The target was an SMI1/KNR4 family protein from Bacteroidota, possibly a single domain of it. Its binding site comprised several loops and adjoining strand and helix surfaces.

Target sequence: MKIFKKKKNPDNYYHLPIPNNSIEFFEQIRGLSEKYWNNTDINPEIFGFQIQKGTKWKNGLSENELSDFQTQMKIEFPEDLKNFYRTMNGLDKKGINIFGSNGTEPNFNPIYYSYPENLEQIRENINWIYESNGGKIENIEIPKIFPITGHRFLILDENNQILSMYGDDIIFWSENISKLIGKEIFENIENESDFESNPNFAKSIKFWLPE

Starting 77-residue minibinder: MTREERLETLLEFIESKLEGMEDEERLRRLTERLLEVAEEVAEDPRIDIHDFLESWGIDPGTAAAIGKFARELMREA

A model of the two together, with the target as the first chain:
């Protein structure tokens, strides 16, 4: 089946560092992703929001900003989420969907969220998932969720797994943030197997993905 | 389930979710395109079935329902 499959662009092949939750890993991804975006045009056959050519990350958050972010969200961030935001605080350009909502003109939306600029959108995205699934954000029995990119959410339990959560459509997506961003940003990864997440080993998640 | 059976089942579901859409040719074209997108998603995770549905003017709640149905339909033998 080849109708919608794009030929991989040989100039977009990247060898990424082994995924982990260190500042060093995230700093390397920051540099590699900016290089990739500087050399990659919008693909006219992809539906959805795409990162515009020449996009860069905004500066990572200071410890004071990170503390304020957690207070505003009423969420204690796990260390990997803190390290992500210490290095990468959203993008300096919005994503572009060249088809728009009606297929007539492009529209724009953040792909990665910035503090404080996108705080309201983060809250709205979280609320939509709770409402779509009959959950209350005040219910301490429900693990908290946090959007990383698009509708890919970090689950704030002991495992910190990633789910794709679009309304009531919830599926396992990735083992952690580091594997998520490697797979989501780069079209072609030479060491793709390092970034694979096996859904057979996904751990159950109370309320959101029960066994 | 044959591809033709999947197409008809998907069309029936989409018609039920988009009641009030008057253009039968548009609905048929959407259904055919959606089936192709659902087949491709298994090969390229960067293809977003929900963004595809929204590009046709479908609201997010309805897009969630249709996308979930299409994915589940593709998993049936």

Initially, binder helix 2 lay against target Phe4, helix 3 against Phe47, Gly48, Tyr166 and Asp169, and helix 4 against Trp128, Tyr166, Asp169 and Ile171. All structures and outcomes came from computation, not experiment. Each step edited the incumbent, the best binder up to that point.

## Step 1: Val37→Ser

Binder Val37, in helix 2, grazed target Phe4. Compared with the incumbent, the binder carrying Val37→Ser showed a predicted loss of affinity and was dropped. Ser37 rested against Phe4, but binder Asp48 lost its packing with target His151, and binder Gly57 its backbone hydrogen bond with target Ser101. The nonpolar valine may have helped seat the helices.

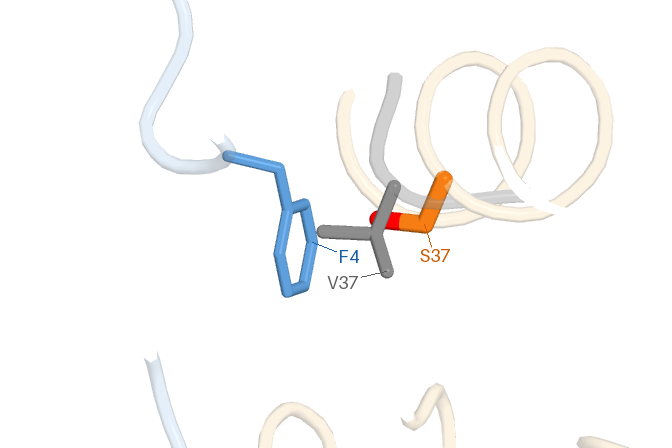
Val37→Ser beside target Phe4, with the old side chain gray, the new one orange and target residues blue. These views use one predicted model apiece and draw its polar contacts as dashes; a bond that most other predictions lack is treated as absent in the text.

## Step 2: Ala64→His

Binder Ala64, in helix 4, sat against target Tyr166. With this edit, the binder was predicted to bind far less strongly, and the incumbent stayed. No reliable binding arrangement emerged. An imidazole ring was probably too bulky for a space that suited a methyl group.

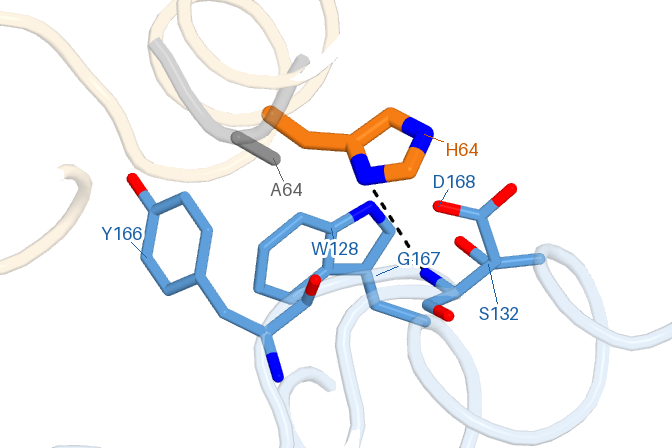
Ala64→His among target Trp128, Ser132, Tyr166, Gly167 and Asp168.

## Step 3: Glu36→Asp + His50→Gln

Binder Glu36 (helix 2) touched target Phe4, while binder His50 (helix 3) lay against target Tyr166 and hydrogen-bonded to Asp169. Set against the incumbent, the variant was a far weaker predicted binder and was discarded. Its placement was uncertain. Losing the ring beside Tyr166 was a plausible cause, although the shorter Asp36 could also have contributed.

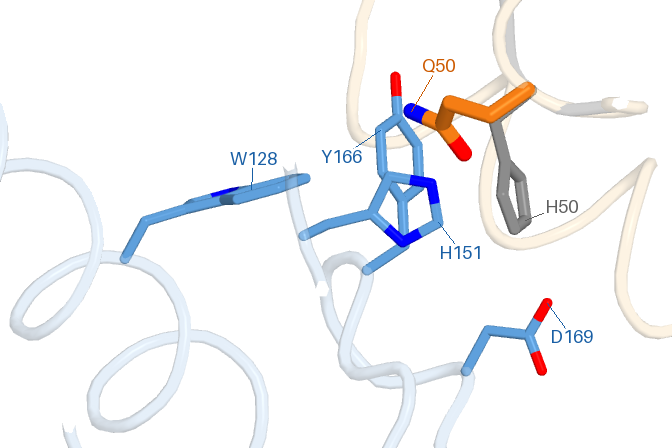
His50→Gln, overlaid on the earlier design's pose, with target Trp128, His151, Tyr166 and Asp169.

## Step 4: Arg46→Lys + His50→Thr

Binder loop residue Arg46 contacted target Glu187, and binder His50 spanned target Tyr166 and Asp169. Relative to the incumbent, the binder carrying both edits showed a large loss of predicted affinity and was rejected. It could not be positioned with confidence. Lysine preserved the charge, whereas threonine lacked histidine's ring and reach, suggesting position 50 as the cause without isolating it.

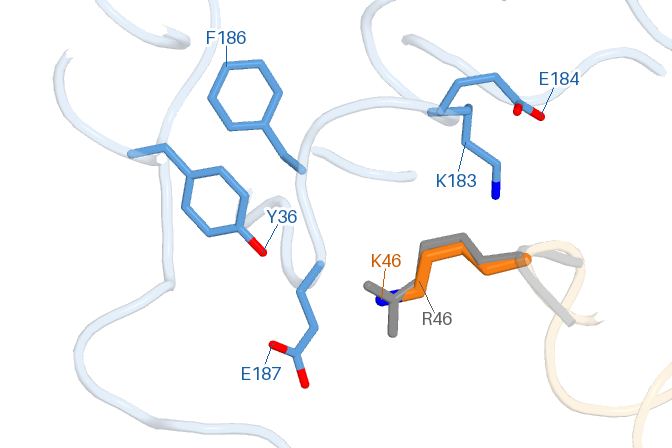
Arg46→Lys, overlaid on the earlier design's pose, near target Lys183, Glu184, Phe186 and Glu187.

## Step 5: Glu39→Pro + Glu43→Asp

In binder helix 2, Glu39 had no persistent target contact and Glu43 brushed target Lys5. So edited, the binder was expected to bind less strongly, and the incumbent stood. Neither new residue engaged the target steadily. The binder shifted, gaining contacts with target Asn102 and Phe4 but losing packing with Trp173, Glu187 and His151. Proline, which cannot donate a backbone hydrogen bond, may have distorted the helix.

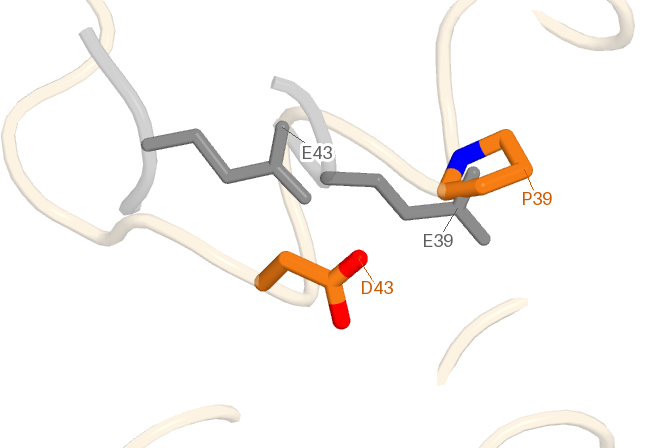
Glu39→Pro + Glu43→Asp, with the old binder superimposed on the new pose.

## Step 6: Arg33→Val

Binder Arg33, in helix 2, lightly touched target Phe4 and Phe47. The variant was computed to be about equivalent to the incumbent and was not adopted. Val33 met target Ile3, and binder Ile47 reached target Phe4. Loop contacts with target Trp173 and Glu187 disappeared, and binder Arg46 approached the like-charged target Lys183. These changes may have cancelled out.

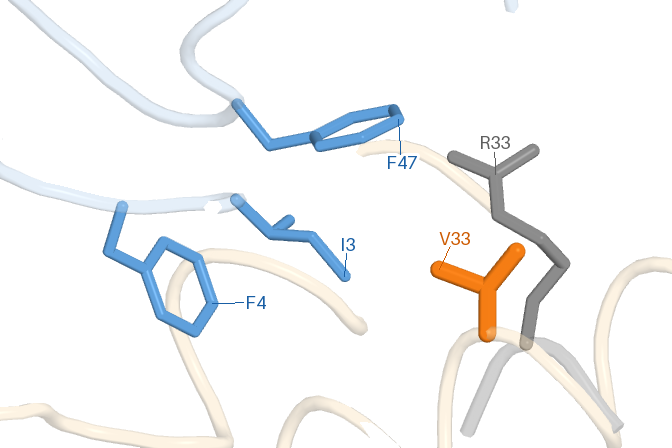
Arg33→Val beside target Ile3, Phe4 and Phe47.

## Step 7: Glu40→Asp + Trp56→Tyr

Binder Glu40 (helix 2) leaned on target Phe4, and binder Trp56 (helix 3) skimmed target Ser101. The binder carrying both edits showed essentially no change in predicted affinity, so the incumbent remained. Asp40 met target Lys2, and Tyr56 grazed target Asn102. Binder Ile47 picked up Phe4, perhaps offsetting lost packing with target His151 and a lost backbone hydrogen bond to Ser101.

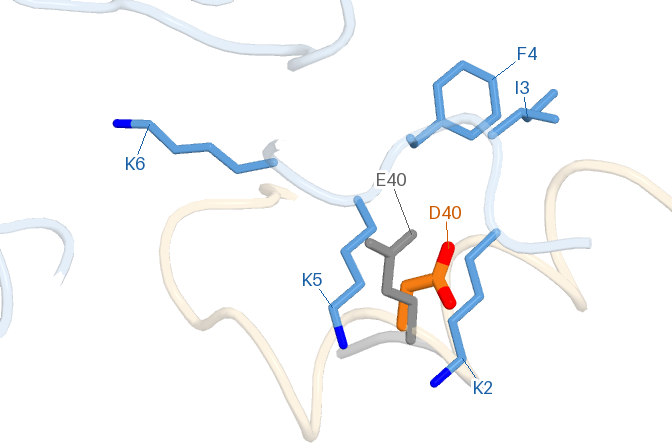
Glu40→Asp alongside target residues Lys2 through Lys6.

## Step 8: His50→Tyr

Binder His50 contacted target Tyr166 and hydrogen-bonded to Asp169. With tyrosine there, the binder was predicted to bind more strongly and became the incumbent. Tyr50 kept both interactions and also packed against Asp169. Its larger ring probably covered this surface more fully while still offering a hydrogen-bond donor.

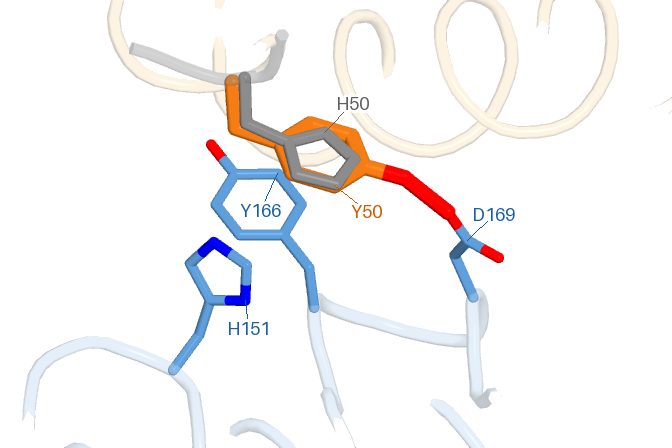
His50→Tyr with target His151, Tyr166 and Asp169.

## Step 9: Lys68→Tyr

Binder Lys68, in helix 4, lay against target Asp169. Set against the Tyr50 incumbent, this variant was a far weaker predicted binder and was dropped. No dependable complex was obtained. A flexible, positive side chain likely suited the acidic target pair Asp168 and Asp169 better than a bulky, neutral ring.

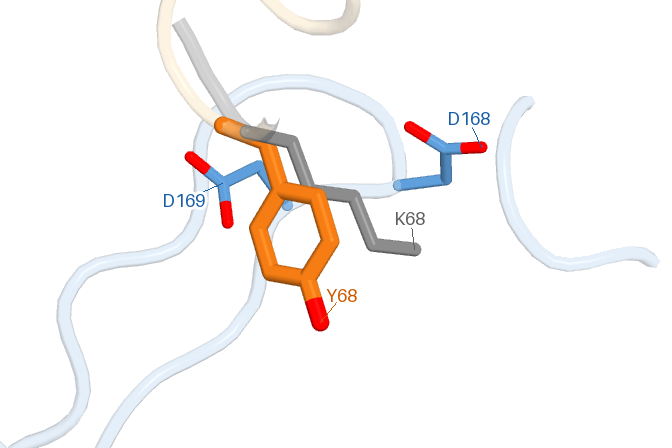
Lys68→Tyr, overlaid on the earlier design's pose, near target Asp168 and Asp169.

## Step 10: Glu36→Val + Lys68→Leu

Binder Glu36 now touched target Met1, while binder Lys68 adjoined target Asp169. Compared with the incumbent, the binder carrying these edits showed a large computed loss of affinity and was rejected. Val36 had no stable target contact, and binder Ser55 lost a backbone hydrogen bond to target Gly103. Leu68 still touched Asp169, hinting that packing could not replace charge, although Val36 may have shared responsibility.

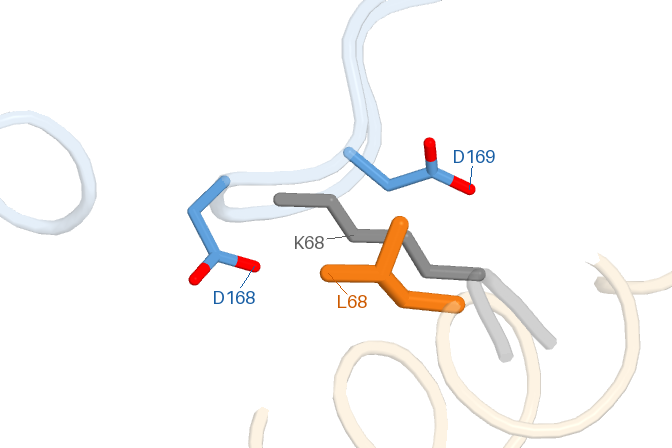
Lys68→Leu beside target Asp168 and Asp169.

## Step 11: Tyr50→Asn

Binder Tyr50 covered target Tyr166 and Asp169, hydrogen-bonding to the latter. With asparagine instead, the binder was expected to bind far less strongly, so Tyr50 stayed. Asn50 retained only Tyr166, apparently being too short to engage Asp169 as well. Binder Glu40 gained contact with target Phe4, but interactions with target Glu187 and Gly103 were lost.

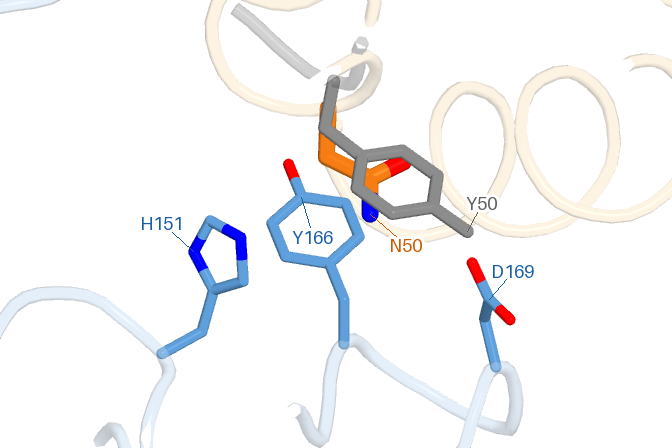
Tyr50→Asn with target His151, Tyr166 and Asp169.

## Step 12: Arg33→Tyr + Phe52→Met

Binder Arg33 now rested on target Met1 and Phe4, and binder Phe52 (helix 3) on target Phe47. The variant was modelled as a weaker binder than the incumbent and was discarded. The binder shifted, bringing its Tyr33 and Trp56 onto Phe47 and its Arg46 off target Glu187. Met52 only brushed Phe4 and Phe47. Losing the aromatic pairing at position 52 may have outweighed the new contacts, but neither edit was tested alone.

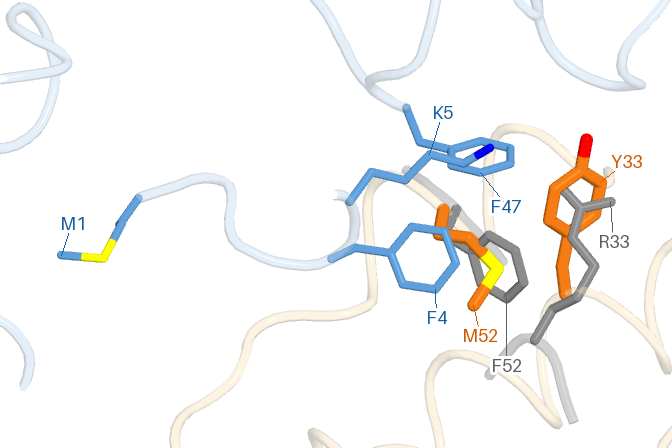
Arg33→Tyr + Phe52→Met near target Met1, Phe4, Lys5 and Phe47.

## Step 13: Arg29→Glu + Arg33→Gln

In binder helix 2, Arg29 had no lasting target contact, while Arg33 touched target Met1 and Phe4. The binder carrying both edits showed a predicted gain in affinity and replaced the incumbent. Glu29 reached Met1 and Gln33 grazed target Lys2 and Ile3, although the backbone hydrogen bond to target Gly103 was lost. Together, the edits reduced positive charge, which plausibly suited the target's lysine-rich N-terminus.

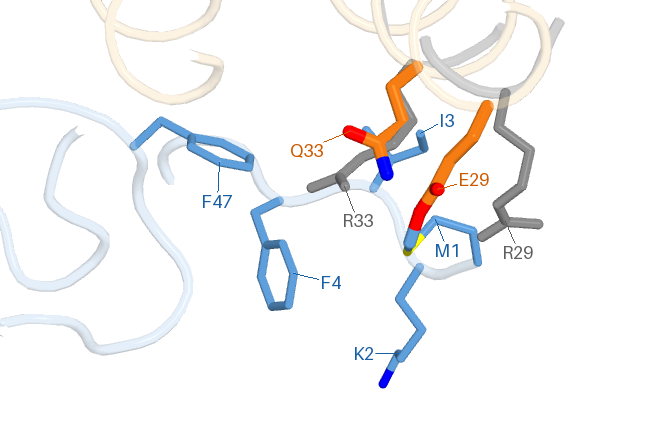
Arg29→Glu + Arg33→Gln beside target Met1 through Phe4 and Phe47.

## Step 14: Arg46→His + Ala64→Gln

Binder Arg46 lay against the like-charged target Lys183 and hydrogen-bonded to the backbone of target Glu187; binder Ala64 touched target Tyr166. So edited, the binder was predicted to bind less strongly, and the incumbent stayed. His46 met target Trp173, while Gln64 contacted target Tyr166 and Gly167 and hydrogen-bonded to Asp168. The binder moved, gaining further Trp173 contact and a salt bridge to target Arg152 but losing packing with target His151, Gly48 and Phe47. Bulk at position 64 may have displaced it, though His46 could have contributed.

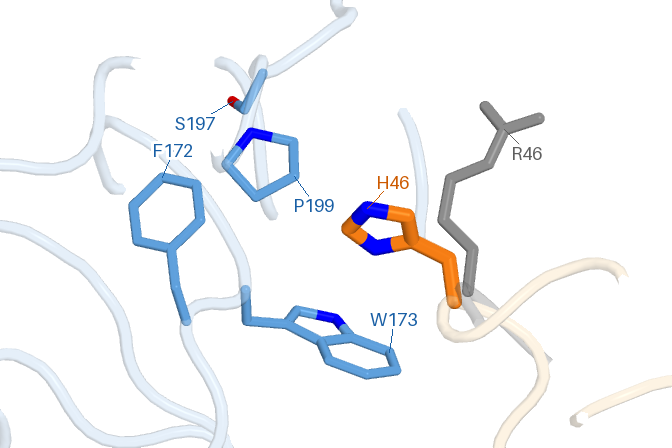
Arg46→His near target Phe172, Trp173, Ser197 and Pro199, with the old binder superimposed on the new pose.

## Step 15: Glu54→Asp + Ser55→Asn

In binder helix 3, Glu54 touched and hydrogen-bonded to target Tyr166, and Ser55 contacted target Phe47. Set against the incumbent, the variant was a stronger predicted binder and was kept. Asp54 preserved the hydrogen bond, and Asn55 the Phe47 contact. Binder Ile47 reached target Phe4, binder Lys68 exchanged its salt bridge with target Asp168 for a hydrogen bond to that residue's backbone, and binder Pro60 and Ala63 left Tyr166. These mixed changes did not clearly explain the gain.

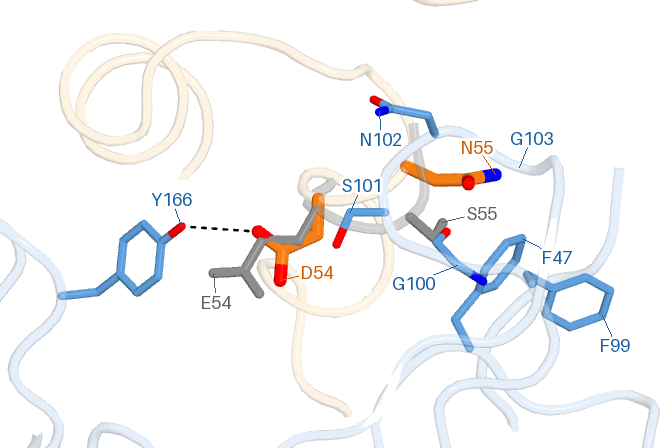
Glu54→Asp + Ser55→Asn with target Phe47, Phe99 through Gly103, and Tyr166.

## Final design and target preferences

The best design carried Arg29→Glu + Arg33→Gln + His50→Tyr + Glu54→Asp + Ser55→Asn. It was predicted to bind far more strongly than the starting binder, with a confidently modelled interface.

Final sequence: MTREERLETLLEFIESKLEGMEDEERLRELTEQLLEVAEEVAEDPRIDIYDFLDNWGIDPGTAAAIGKFARELMREA

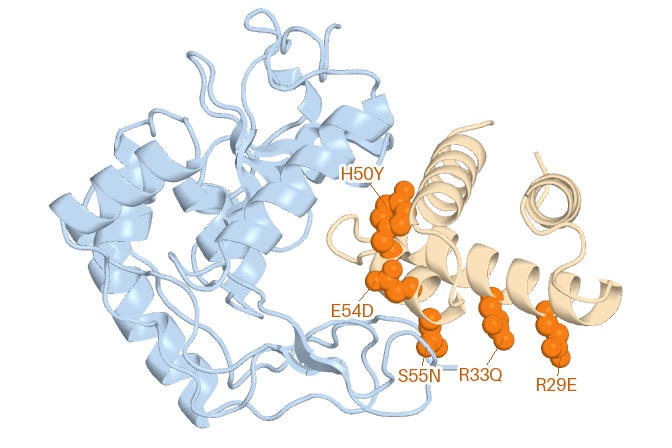
The final complex, with the target pale blue, the binder pale orange and side chains differing from the start as orange spheres.

The predictions favored an interface centered on target Tyr166 and Asp169. Facing them, the binder did best with a hydrogen-bonding ring at position 50 (tyrosine over histidine), a small alanine at 64 and a positive lysine at 68. Binder Asp54 hydrogen-bonded to Tyr166 and was favored jointly with Asn55. Binder Arg71 formed a salt bridge with Asp169, binder Asp48 engaged target His151 and Arg152, and binder Pro60 touched target Trp128, but these positions were never varied.

Elsewhere, the predictions favored keeping binder Phe52 against target Phe47 and lowering the positive charge at binder positions 29 and 33, both on the evidence of paired edits. They disfavored short polar residues at 50, bulk at 64, neutral replacements at 68, serine at 37 and, less certainly, proline within helix 2. Every variant seen to shift the binder's pose lost predicted affinity despite making new contacts.